# Nanobody variants against an ASCH domain-containing protein

The binder, a nanobody, covered a largely helical surface of an ASCH domain-containing protein, together with adjoining loops and a small stretch of strand.

Target sequence: MLIKLEVLEKIKSGEITLQFRRWRRRTVKAGGTLKTKVGVLQIGAITPIRAEDVTDTDARRAGFRDVADFLVWLDTMKQGELDRIEVSYKGE

Starting nanobody: EVQLVESGGGVVQPGGSLRLSCAASGFTVSDHAMSWVRQAPGKGPEWVSSILRTGGRKLYADSVKGRFTISRDNSKNTLYLQMNSLRPEDTALYYCARDFNFYYGRDNYYSSQGTLVTVSS

In silico complex, binder last:
Amino acid sequence: MLIKLEVLEKIKSGEITLQFRRWRRRTVKAGGTLKTKVGVLQIGAITPIRAEDVTDTDARRAGFRDVADFLVWLDTMKQGELDRIEVSYKGE
Amino acid sequence: EVQLVESGGGVVQPGGSLRLSCAASGFTVSDHAMSWVRQAPGKGPEWVSSILRTGGRKLYADSVKGRFTISRDNSKNTLYLQMNSLRPEDTALYYCARDFNFYYGRDNYYSSQGTLVTVSS
């Protein structure tokens, strides 16, 4: 699971608490951890979701301005199963 | 080489209309999410509208809904923005973008240089 440094800093600060991924194969597990350049992330629940069910609240938790911003971003990706991933900063 | 060349800007009175065009080369516009973005003097970029590759769904900022219409002509590989009922607050540099990604505030996209739209009484 690749995360840009700008986003990692926002996860570390608590500004971002969700990630969305469209992938053939998950690279993280619910309850697992992810080592990154800013420290270790805690992976929470991983929930399959349809794009039409994403709310403005969830979009903002992931760092989007709103659902419209999320939908434009999602359209740049290949088709596939969409996962809603809870993330938090665990520490060093 | 990917290129986006826009045209159609100018000076117009409030209530007027303009149609912006964005001719693309080096890729097919229907294979990508295409967007219009504007930047008013002294402000940051503001998303205006997008047309998605999937299903051709059209999205608009609240500030332009009902007044602006995004479209594309695949035979000409060109993106359009029809702007009606123009207001002074629509004054900005307008540019088109391929694969514009607001999510990270990042520039993993291609954009045109921009065309100035001035709405003045």

All structures and outcomes were computed, and none was measured in an assay. Each step made one or two replacements in the template, the best design up to that point. Residues are numbered sequentially along each chain, not by an antibody scheme.

1. R53K changed a CDR2 arginine that hydrogen-bonded to the target backbone at D75 and M77. The variant was predicted to keep about the same affinity, and the template stood. Lysine retained the bonds to D75 but not M77, suggesting that the latter was dispensable.

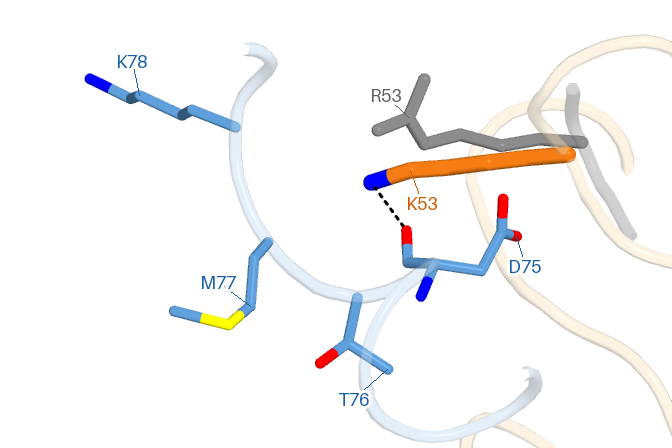
R53K near target D75 and M77, with the old side chain gray, the new one orange and target residues blue. These views use one predicted model apiece and draw its polar contacts as dashes; the text goes by what most predictions agree on, which may be fewer bonds.

2. L52R replaced a CDR2 leucine lying against target V72 and D75. It was expected to weaken binding greatly and was dropped. The complex could not be modelled reliably; a long, charged side chain probably suited this site poorly, despite the nearby aspartate.

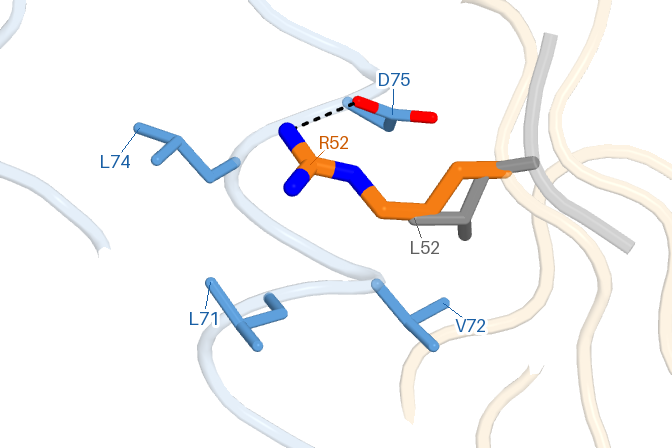
L52R beside target L71, V72 and D75.

3. A33P altered a CDR1 alanine in contact with target D75. Compared with the template, it was predicted to enhance affinity greatly and was carried forward. Proline reached target V72, D75 and T76, and binder D99 gained contact with T76. The compact ring probably filled space along the helix that alanine had left open.

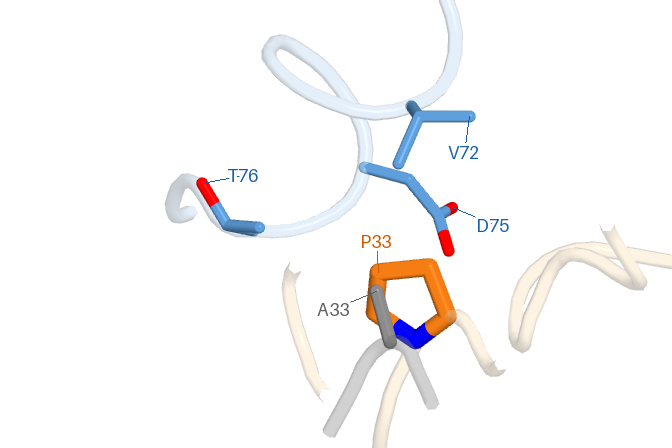
A33P with target V72, D75 and T76.

4. P33W replaced that proline, while T54R removed a CDR2 threonine hydrogen-bonded to target D75 through both backbone and side chain. The variant performed far worse than the template in the prediction. No dependable pose emerged. Crowding by tryptophan or loss of the threonine hydroxyl could have been responsible.

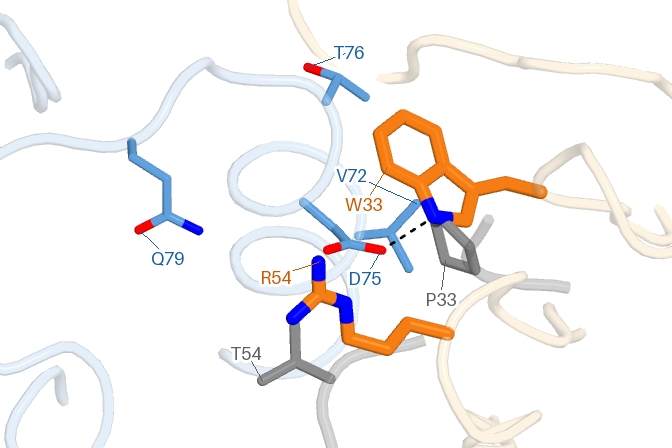
P33W and T54R near target V72, D75 and T76.

5. R106E reversed the charge of a CDR3 residue that grazed target K4 and W73. Modelled binding was weaker than the template's. Glutamate formed a salt bridge with K4, normally an attractive pairing, so the contacts did not explain the loss.

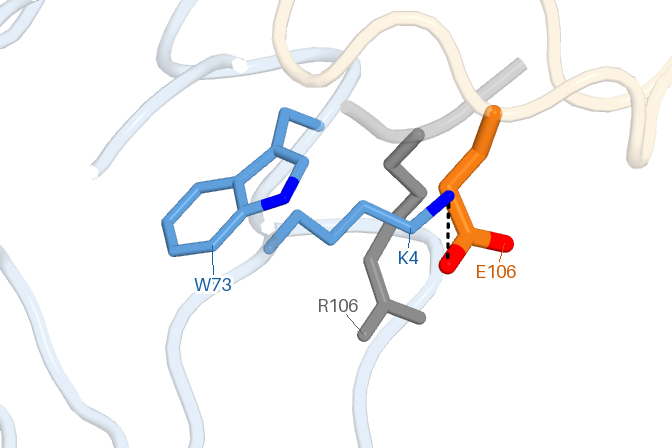
R106E with target K4 and W73.

6. R57K exchanged a CDR2 arginine in marginal contact with target L71. The predicted effect on binding was neutral, and arginine stayed. Lysine was equally peripheral, which probably explained the tolerance. A new salt bridge between binder D107 and target K4 brought no evident benefit.

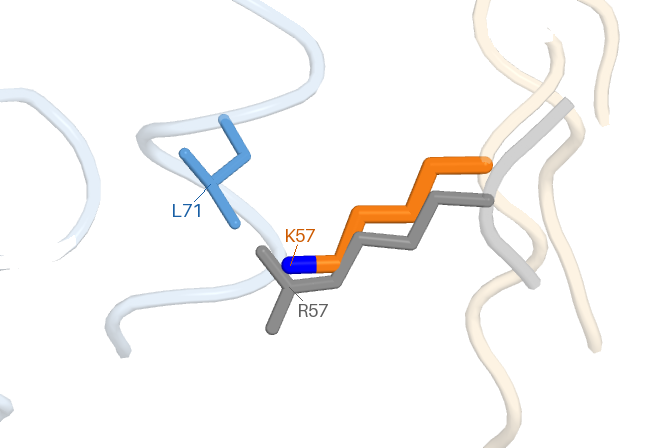
R57K beside target L71.

7. Y104N replaced a CDR3 tyrosine resting on target V7 and K10. The variant was predicted to hold roughly the template's affinity and was not adopted. Asparagine only brushed target K4 and E6, implying that the aromatic ring had contributed little.

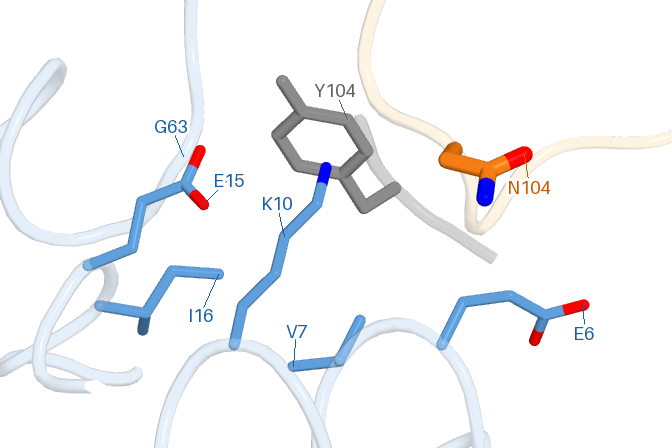
Y104N near target E6, V7 and K10.

8. Y104H put a smaller ring in place of the same tyrosine, against target V7 and K10. It was expected to leave binding much as it was, and the template was kept. Histidine contacted K10 alone, again suggesting a permissive position.

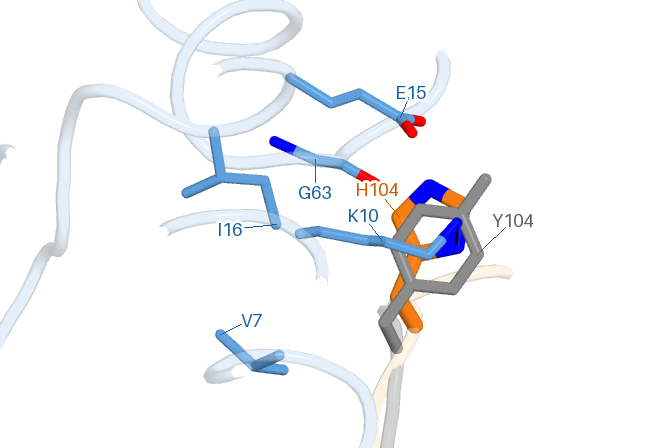
Y104H with target V7 and K10.

9. P33A removed the proline against target V72, D75 and T76, while R106Y replaced the arginine skirting target K4 and W73. Together they were predicted to reduce affinity sharply. The binder could not be placed with confidence. Undoing step 3 was a likely cause, although the tyrosine may also have contributed.

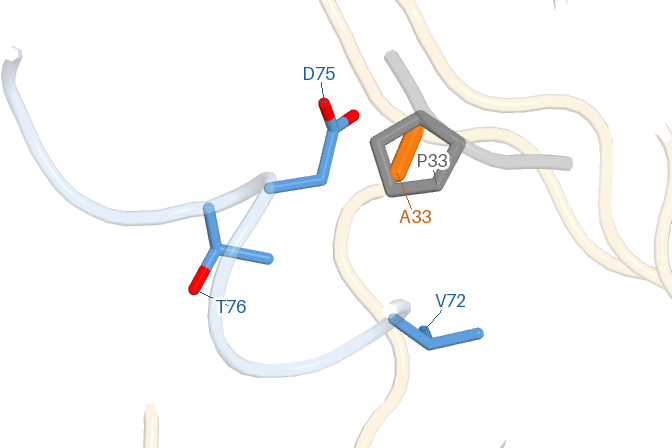
P33A beside target V72, D75 and T76.

10. F100Y changed a CDR3 residue that scarcely met target V72, and Y104D replaced the tyrosine on target V7 and K10. In the prediction, the variant performed on par with the template, which was retained. Y100 remained marginal, while D104 formed a salt bridge with target K4 without apparent net gain.

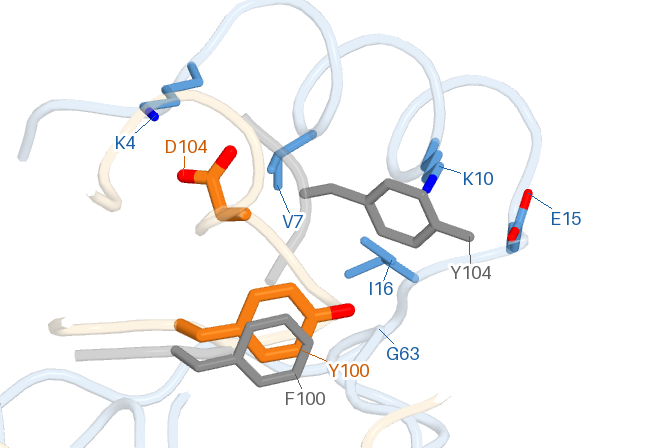
Y104D and F100Y, with target residues including K4, V7 and K10.

11. R53F replaced the arginine that lay against target D75 and bonded to the backbone of D75 and M77. Computed binding was weaker than the template's. Phenylalanine kept only the bond from its own backbone to D75. Since lysine had been tolerated, the position probably needed a side chain able to donate a hydrogen bond.

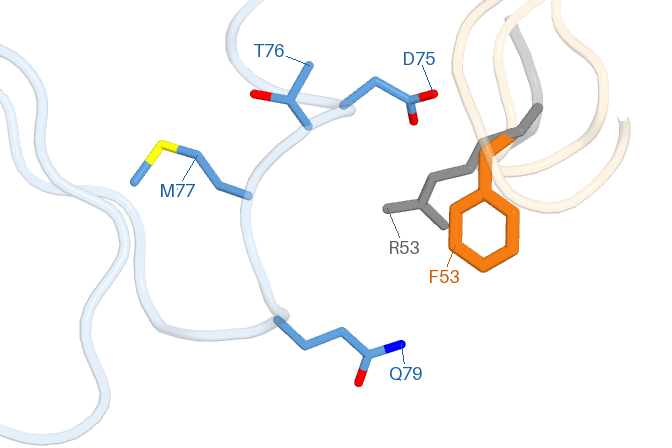
R53F near target D75, T76 and M77.

12. L52K substituted lysine for the leucine against target V72 and D75. The predicted effect on binding was strongly unfavorable. As with arginine, no reliable complex was obtained, consistent with a penalty for burying charge beside V72.

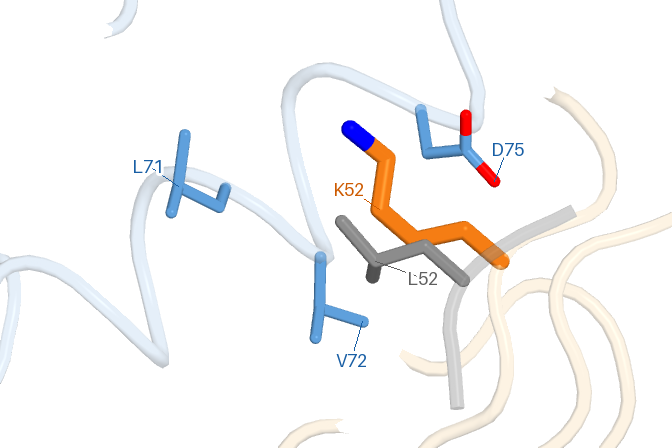
L52K with target L71, V72 and D75.

13. N101T changed a CDR3 asparagine touching target W73, and Y104P replaced the tyrosine on target V7 and K10. The variant was predicted to gain affinity and became the template. T101 hydrogen-bonded to target D69, P104 met target K10 and G63, and binder Y103 gained contact with target V7. The new bond or a stiffer loop may have helped, but neither replacement was tested alone.

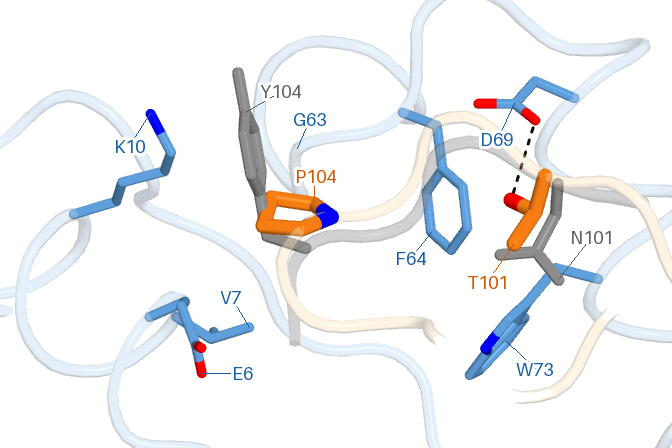
Y104P and N101T near target K10, G63, D69 and W73.

14. P33F enlarged the residue against target V72, D75 and T76, while F102R replaced a CDR3 phenylalanine that lay on target R65 and D69 and bonded to D69 through its backbone. The pair was expected to weaken binding severely. Its placement was uncertain. Crowding at position 33 and repulsion from R65 were both plausible and could not be separated.

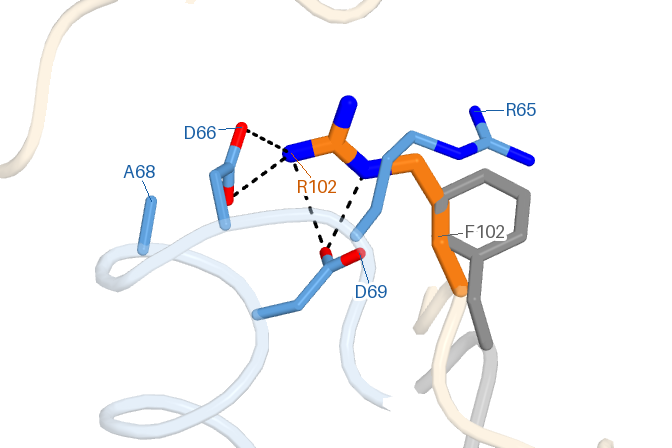
F102R beside target R65, D66 and D69.

15. T101R removed the threonine hydrogen-bonded to target D69. Relative to the template, it was predicted to reduce affinity greatly. Arginine lost that bond and lay against target W73, where its length and charge were probably hard to accommodate.

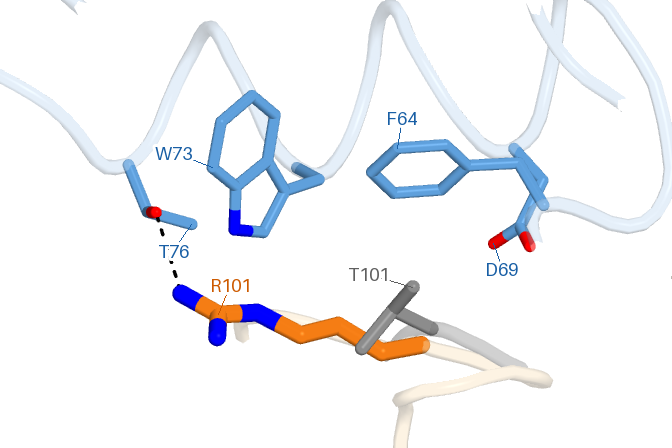
T101R with target F64, D69 and W73.

16. L52F introduced an aromatic ring where leucine met target V72 and D75. The modelled variant performed about as well as the template, and leucine stayed. Phenylalanine kept both contacts and added target L71. Alongside the arginine and lysine results, this suggested that nonpolar character mattered more than exact shape.

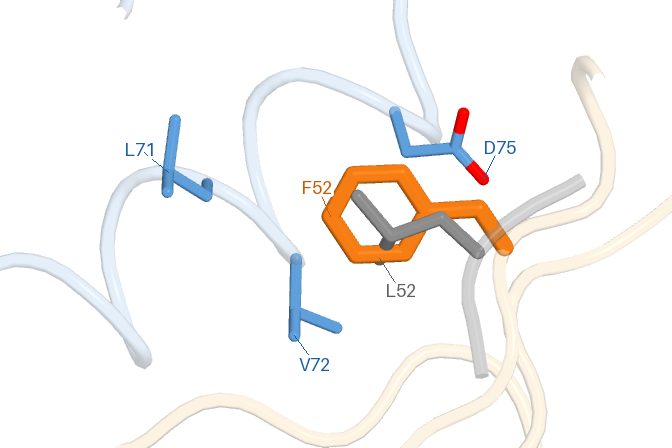
L52F near target L71, V72 and D75.

17. R106N shortened the CDR3 arginine, which in this template hydrogen-bonded to target T76. Predicted binding was stronger, and the replacement was kept. Asparagine only grazed target K4, while binder T101 exchanged its bond to target D69 for contact with V72. A small neutral residue may have let the loop settle; removing positive charge seemed insufficient by itself, given glutamate's result in an earlier template.

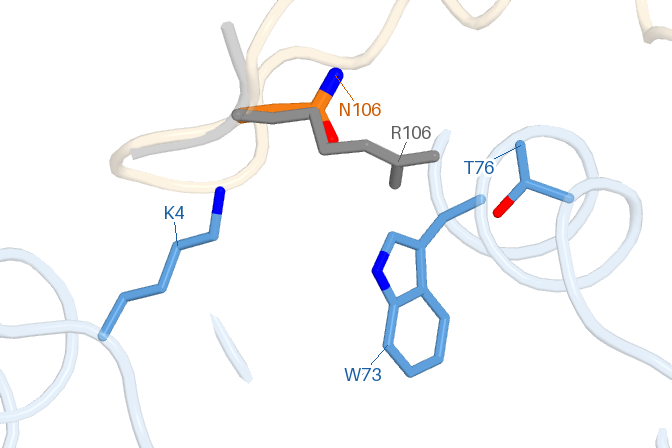
R106N with target K4, W73 and T76.

18. Y103Q replaced a CDR3 tyrosine that sat among target V7, F64 and W73 and hydrogen-bonded to Q19. The computed effect on binding was unfavorable, so tyrosine stayed. Glutamine touched F64 and bonded to W73 but lost V7 and Q19, and binder P104 also lost contact with V7. It probably could not fill this hydrophobic site as the ring had.

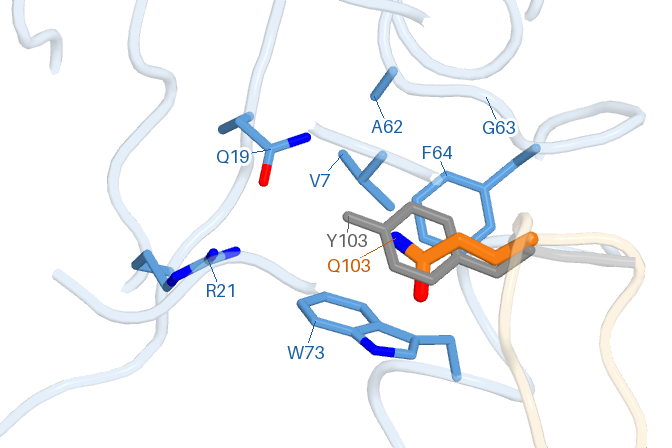
Y103Q among target V7, Q19, F64 and W73.

The highest-ranked design came from step 17. It carried A33P, N101T, Y104P and R106N and was predicted to bind far better than the starting nanobody.

Final nanobody: EVQLVESGGGVVQPGGSLRLSCAASGFTVSDHPMSWVRQAPGKGPEWVSSILRTGGRKLYADSVKGRFTISRDNSKNTLYLQMNSLRPEDTALYYCARDFTFYPGNDNYYSSQGTLVTVSS

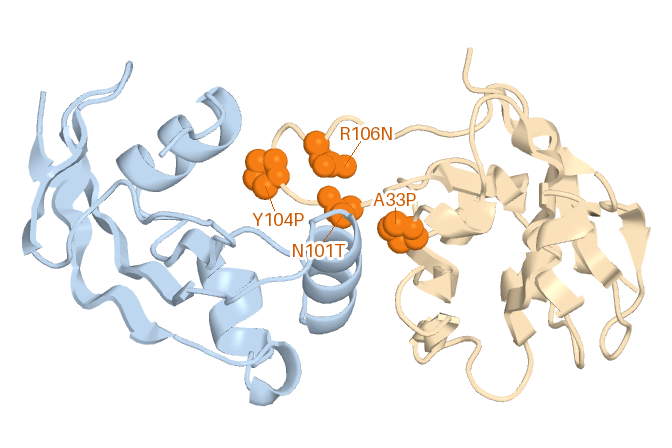
The final complex, with the target pale blue, the binder pale orange and side chains that differ from the start as orange spheres.

Overall, the predictions favored a close fit to the target helix bearing V72, D75 and T76. On the binder, this meant a compact proline at 33, nonpolar leucine or phenylalanine at 52, and a hydrogen-bond donor such as arginine or lysine at 53, with T54 bonding to target D75. In CDR3, F102 covered target R65 and D69, while Y103 supplied a ring for target V7, F64 and W73 and a hydroxyl for Q19. Threonine at 101 with proline at 104 was favored as a pair, as was small, neutral asparagine at 106, although position 104 tolerated varied side chains.

The predictions disfavored positive charge at 52, arginine at 101, phenylalanine at 53, glutamine at 103 and glutamate at 106. Large aromatics at 33 appeared risky but were tested only alongside other replacements, and salt bridges to target K4 brought no predicted gain.